Side-chain changes in a minibinder against ribonuclease VapC22

The site addressed on ribonuclease VapC22 from Pirellulimonas nuda poses a problem of mixed chemistry. Its helices and loops present aromatic and aliphatic side chains among charged residues and exposed backbone groups. A binder has to cover the nonpolar surface while compensating any polar groups that it cuts off from water.

Target sequence: MTVLRDSHTVFWAMLDDARLSTAARVIINDRDNRCLVSPVSHWEMALKISVNKYEINDDFEAMWEEALSRFDVLPIEPRHTGRLIALPFHHKDPFDRMLVAQALAEGIPLVSADRQLDAYAVERLW

Starting binder, 66 residues: QDIEERFGMSEKEMNQFMLLLLFYAQKSDDNGFLSKEEFEEFEEAASKKFGISPETVIEVLDWLLN

Predicted complex (target, then binder):
């Protein structure tokens, strides 16, 4: 199956973090699955660093370069932004909401630990 | 929802605010890292587009990113 990862899932998978669920590990490690990464997850970190005036972290850039080299990228397209404009405002996180919009527009599940996303029509896997 | 009461923006305007922020991240010279000048440019554009004060733009941005 083809799935989209939320931002936390990208980083937890790369760090082999214990917060990654057993089901998510099975999905991400199955070679028959296509696990997509959105540039939104990179921009989330970049914008938060910029607002908090933190210095650019070389470890962050290296980690993101590795993610882009290992995983298929789902670019943001007009059908995704169009879906976001019409998305009900069930929670505030704009990066999660863009990821939901992408997943809905593509008709694919979103791998995410965040139960708040169950308010949307997206299929959430965890 | 609190958005209209708290910020004077509709839900659709909040979605458009977020898209404007992502547009600035996408066009950034530093791969999504915004300079102070780019943030000031975004804040001015958002204030004009949504008819809200610069202080309100900063509050919305802080709310969305935190």
């Amino acid at each position: 199956m083809t799935v989209l990862r939320d931002s936390h899932t990208v980083f937890w998978a790369m760090l082999d973090d214990a917060r990654l669920s057993t089901a998510a590990r099975v999905i991400i490690n199955d070679r028959d699955n296509r696990c997509l990464v959105s540039p939104v997850s990179h921009w989330e970190m970049a914008l938060k660093i910029s607002v908090n005036k933190y210095e650019i972290n070389d470890d962050f850039e290296a980690m993101w370069e590795e993610a882009l080299s290992r995983f298929d990228v789902l670019p943001i397209e007009p059908r995704h932004t169009g879906r976001l404009i019409a998305l009900p405002f069930h929670h505030k996180d704009p990066f999660d909401r863009m990821l939901v919009a992408q997943a809905l527009a593509e008709g694919i599940p979103l791998v995410s630990a965040d139960r708040q996303l169950d308010a949307y029509a997206v299929e959430r896997l965890w | 929802q609190d958005i209209e009461e708290r910020f004077g923006m509709s839900e659709k305007e909040m979605n458009q605010f977020m898209l404007l922020l992502l547009f600035y991240a996408q066009k950034s010279d530093d791969n999504g890292f915004l300079s102070k000048e780019e943030f000031e440019e975004f804040e001015e554009a958002a204030s004009k587009k949504f008819g809200i004060s610069p202080e309100t733009v900063i509050e919305v941005l802080d709310w969305l990113l935190n």

The binder meets the target mainly through its second helix, the following loop and its fourth helix. All structures and changes in binding described here are computed predictions, and none comes from a laboratory measurement. Each variant is made from, and compared with, the best binder so far, called the working design.

1. L21Y+A25F+L64M alters three nonpolar contacts. On binder helix 2, Leu21 touches target Leu47, and Ala25 touches target Trp43 and Leu47; on helix 4, Leu64 meets target Pro94. The calculation strongly disfavors the variant. No reliable binding arrangement emerges, possibly because two new rings crowd the same patch.

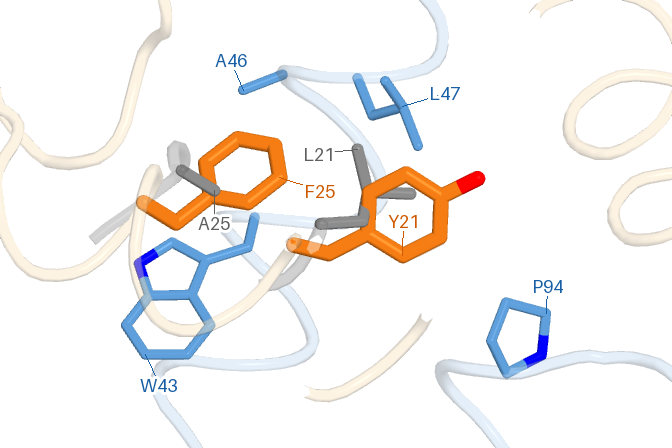
A25F and L21Y are shown with old side chains in gray, new ones in orange, and target Trp43, Ala46, Leu47 and Pro94 in blue. Each close-up shows one of several predicted models, with close polar atoms joined by dashes; a bond that most other predictions lack is treated as absent in the text.

2. D30I+W63Y replaces binder Asp30, a loop residue with no consistent contact, and Trp63 of helix 4, which lies against target Phe89 and Lys92 and hydrogen-bonds to the latter through its backbone. This pair is disfavored. The binder's placement becomes uncertain; the smaller ring may cover the target loop less well.

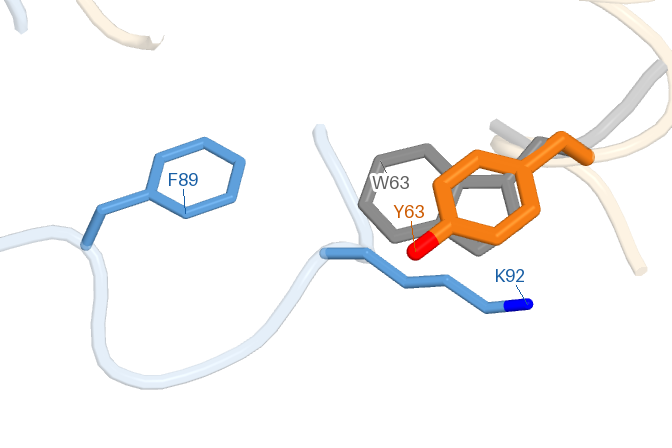
W63Y is shown with target Phe89 and Lys92.

3. N15S+Q26F changes two amides on helix 2. Binder Asn15 hydrogen-bonds to target Arg97 and the backbone of Leu84, Ile85 and Leu87, while Gln26 rests on target Trp43. The variant is heavily disfavored and cannot be placed reliably. Serine probably cannot reproduce the asparagine's network, although the phenylalanine may also contribute.

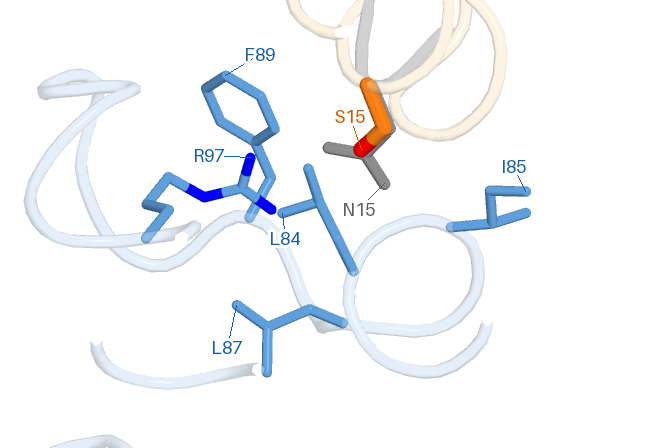
N15S, laid onto the earlier design's pose, appears with target Leu84, Ile85, Leu87 and Arg97.

4. I3R+G32S+L64A involves binder Ile3 of helix 1, which contacts target Phe89, loop residue Gly32, which grazes the target helix bearing Trp43, and Leu64, beside target Pro94. The calculation disfavors it by a wide margin. No dependable complex results, plausibly because nonpolar contact is removed at two places.

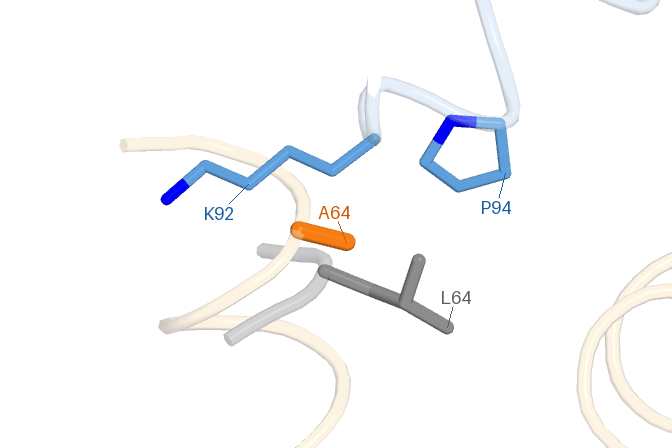
L64A is shown with target Lys92 and Pro94.

5. F33N+L64M+N66W changes binder Phe33, a loop residue lying on target Ala46, Ile49 and Ile56, along with Leu64 at target Pro94 and the terminal Asn66, which brushes target Lys92. The combination is disfavored. Its geometry is uncertain, and loss of the loop's ring is one possible cause.

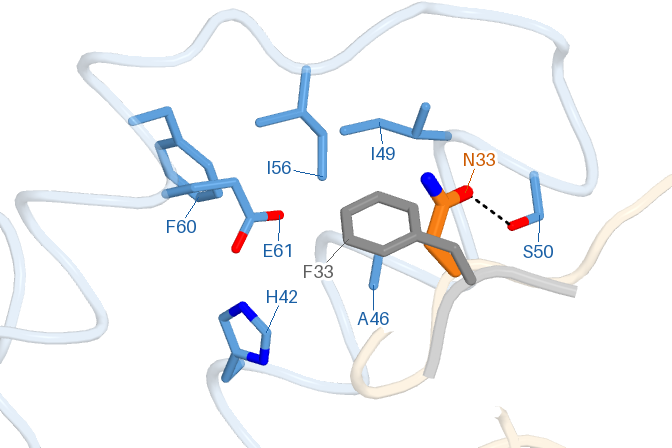
F33N appears with target Ala46, Ile49, Ile56 and Glu61.

6. F33N+L34Y removes the same ring and also changes binder Leu34, whose side chain touches target Leu47 and whose backbone hydrogen-bonds to target Ser50. The calculation disfavors the pair, giving no trustworthy placement. Sharing F33N with variant 5 suggests that asparagine suits this position poorly, but neither variant isolates it.

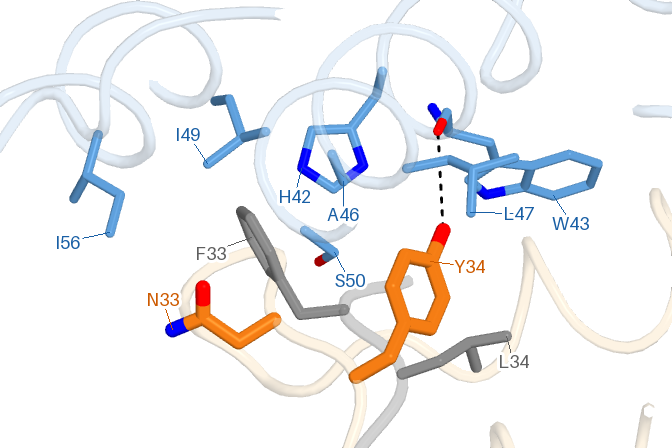
L34Y and F33N are shown with target Ala46, Leu47, Ile49 and Ser50.

7. M18Q+L64M changes two binder residues that contact target Pro94, from helices 2 and 4 respectively. The variant is favored by the calculation and becomes the working design. Both new residues still touch the proline, and binder Gln18 adds hydrogen bonds to target Arg97 and the Lys92 backbone. Binder Leu65 also shifts from target Val51 to Pro94. An amide of about methionine's length probably satisfies polar groups beside the proline, though the two changes cannot be credited separately.

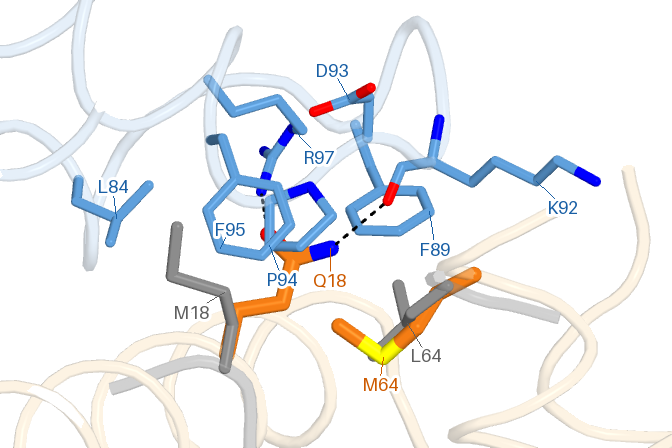
M18Q and L64M appear with target Lys92, Pro94 and Arg97.

8. L22F replaces a helix 2 leucine that sits against target Phe95 and Met98. The calculation favors this single change, and it is carried forward. Binder Phe22 keeps both partners and also reaches target Val40, Trp43, Leu84 and Pro94. The ring appears to fill a hydrophobic hollow that leucine only partly occupies.

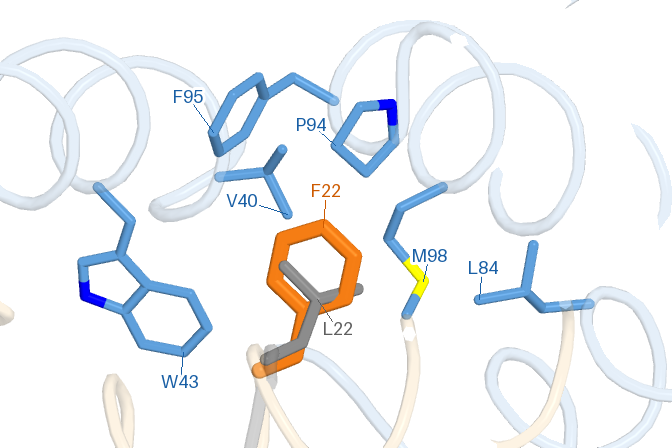
L22F is shown with target Val40, Trp43, Leu84, Pro94, Phe95 and Met98.

9. F22W+N66Y enlarges the ring in that hollow and replaces binder Asn66, which lightly touches target Lys53 and Lys92. It is strongly disfavored. Binder Trp22 keeps target Trp43 and Met98 and gains Ile76 but loses its other partners, while Tyr66 makes little contact. A salt bridge from binder Asp62 to target Lys53 also disappears. The indole may be too bulky, although the terminal change could share responsibility.

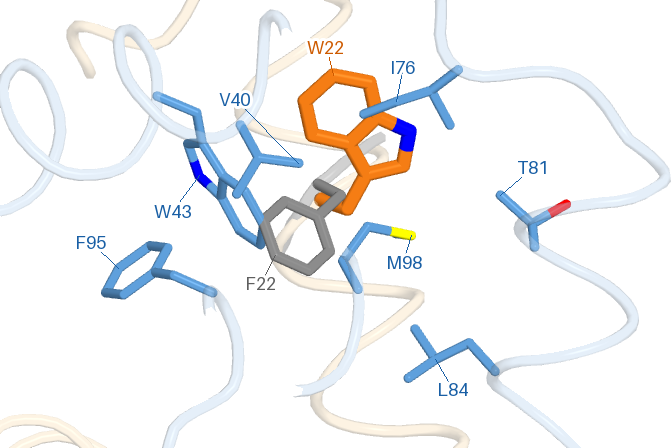
F22W appears with target Trp43, Ile76, Phe95 and Met98.

10. E11W+Q26L acts at opposite ends of helix 2, where Glu11 touches target Phe89 and Gln26 touches target Trp43. The calculation sharply disfavors the pair. Both new side chains keep those partners and little shifts elsewhere, so the contacts do not explain the result.

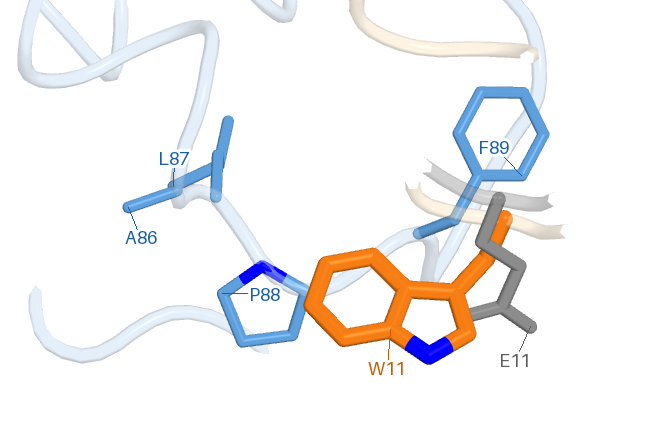
E11W is shown with target Ala86, Leu87, Pro88 and Phe89.

11. L19M+Q26K+F33V changes binder Leu19 of helix 2, which contacts target Thr81, Leu84 and Ile85; Gln26, on target Trp43; and Phe33, now against target Ala46, Ile49 and Glu61. The variant is disfavored. Binder Lys26 adds a hydrogen bond to the target Ile76 backbone, but Met19 loses target Leu84 and Val33 reaches only target Ala46. The lost packing may outweigh the new bond.

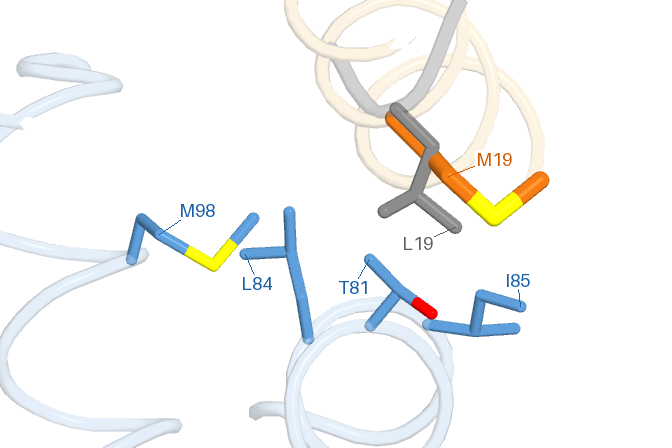
L19M appears with target Thr81, Leu84, Ile85 and Met98.

12. F33D+L65Q replaces the same loop ring and binder Leu65, which rests on target Pro94 and Phe95. By a large margin, the calculation disfavors it. Both new residues only skim the target. Aspartate may be repelled by target Glu61, and glutamine probably matches the nonpolar patch less well than leucine.

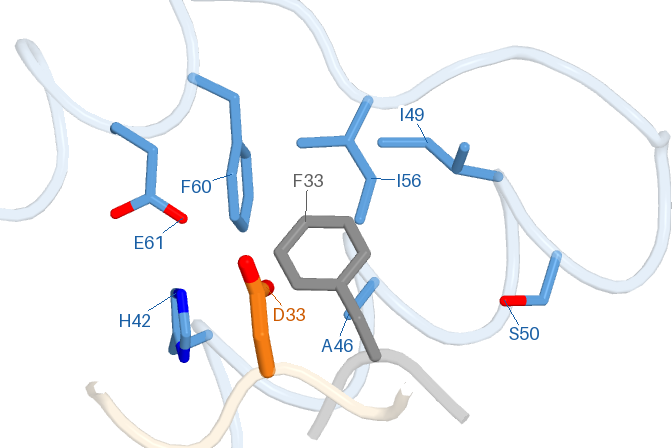
F33D is shown with target Ala46, Ile49 and Glu61.

13. A25S+D29E+F33K changes binder Ala25, against target Trp43 and Leu47; loop residue Asp29, without a steady partner; and Phe33, against target Ala46, Ile49 and Glu61. This set is favored, and all three changes enter the working design. Binder Ser25 hydrogen-bonds to target Trp43, Glu29 remains free, and Lys33 forms a salt bridge with target Glu61 while still lying along Ala46 and Ile49. Binder Phe22 now contacts target Trp43, Ile76, Thr81 and Met98. Lysine plausibly supplies the reach and positive charge that asparagine, valine and aspartate lack, though its effect is not isolated.

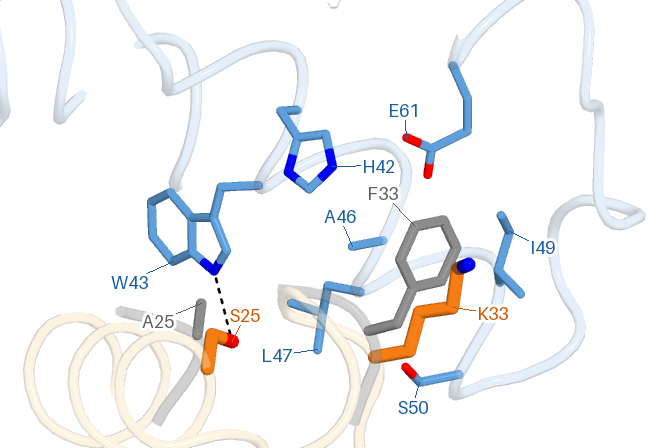
F33K and A25S appear with target Trp43, Ala46, Ile49 and Glu61.

14. M14F+F22N+L65D alters binder Met14 of helix 2, on target Phe89; Phe22, in the hollow; and Leu65, now touching target Leu47, Lys53, Pro94 and Phe95. The calculation strongly disfavors the variant. It has no well-defined bound position, probably because small polar groups replace two hydrophobic anchors.

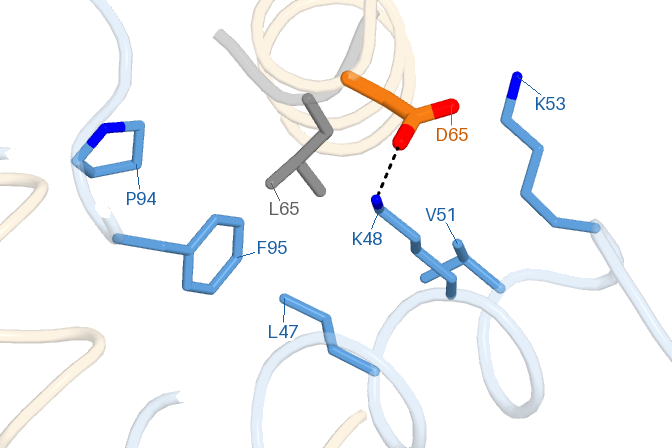
L65D is shown with target Leu47, Lys53, Pro94 and Phe95.

15. L34F changes a binder loop residue whose only steady contact at this stage is its backbone hydrogen bond to target Ser50. The calculation is essentially indifferent, and the working design keeps leucine. Binder Phe34 retains the bond and adds contact with target Leu47, so an extra contact need not improve predicted binding.

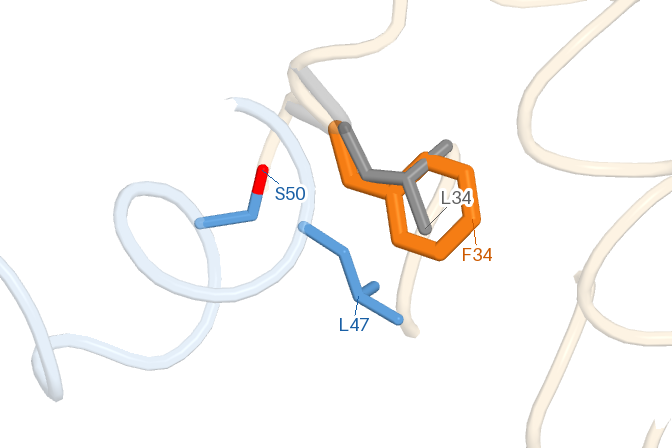
L34F appears with target Leu47 and Ser50.

16. L21Y+L65Y replaces two binder leucines that share target Leu47, with Leu65 also meeting target Lys53, Pro94 and Phe95. The pair is heavily disfavored. Both tyrosines still touch target Leu47, but Tyr65 loses target Lys53 and Pro94, and binder Ser25 loses its hydrogen bond. The larger rings may displace neighboring contacts.

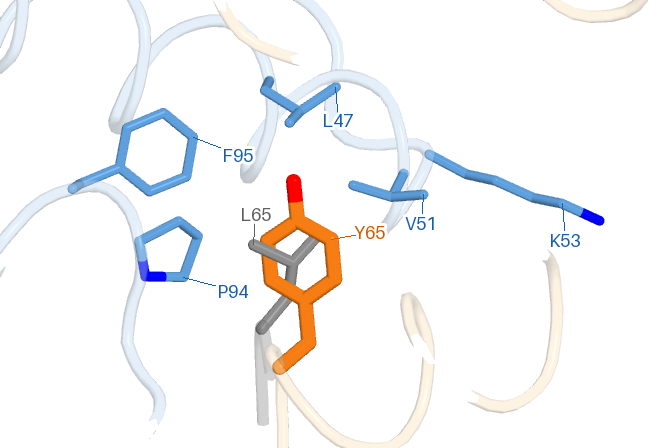
L65Y is shown with target Leu47, Lys53, Pro94 and Phe95.

17. E11D+N15L shortens binder Glu11, beside target Phe89, and replaces Asn15, which hydrogen-bonds to target Arg97 and the Ile85 and Leu87 backbone. The calculation disfavors it strongly and yields no reliable arrangement. Leucine's side chain cannot form these bonds, which, together with variant 3, suggests a need for the amide.

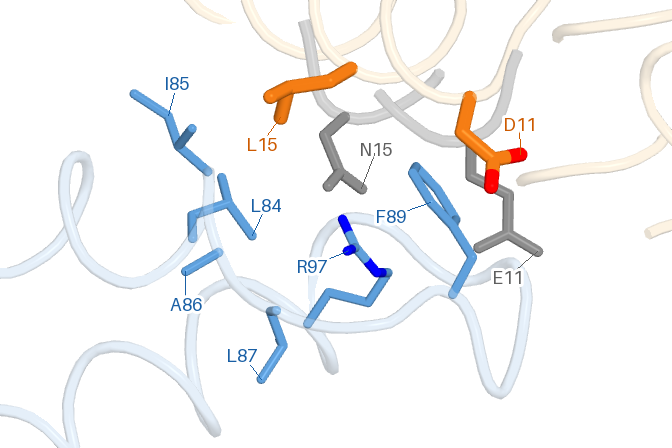
N15L and E11D appear with target Ile85, Leu87, Phe89 and Arg97.

The best design overall is variant 13, which carries M18Q+L22F+A25S+D29E+F33K+L64M. It is strongly favored over the starting binder, and its interface is predicted with confidence.

Final sequence: QDIEERFGMSEKEMNQFQLLLFFYSQKSEDNGKLSKEEFEEFEEAASKKFGISPETVIEVLDWMLN

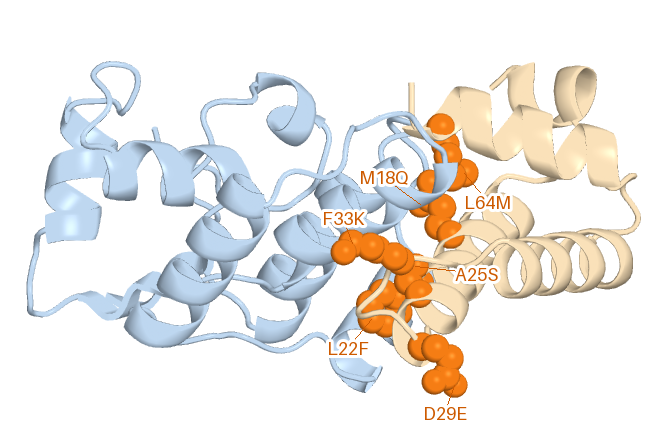
The final complex shows the target in pale blue and the binder in pale orange, with side chains that differ from the start as orange spheres.

The predictions favor a binder with closely sized hydrophobic anchors and polar groups that each have a partner. The clearest preference is for phenylalanine at binder position 22, in the hollow by target Trp43 and Met98. The favored design also keeps leucines at 19, 21 and 65, places methionine at 64 against target Pro94, and surrounds target Phe89 with binder Ile3, Glu11, Met14 and Trp63. Position 34 bonds through its backbone and accepts leucine or phenylalanine.

Among polar contacts, the predictions favor asparagine at 15 and glutamine at 18 for target Arg97 and the nearby backbone, serine at 25 for target Trp43, and lysine at 33 for target Glu61. They disfavor variants that remove the amide at 15, put tryptophan or asparagine at 22, place short or acidic residues at 33, make 65 polar, or add aromatic rings at 21, 25 or 65. Apart from L22F and L34F, these preferences are inferred from changes made in combination.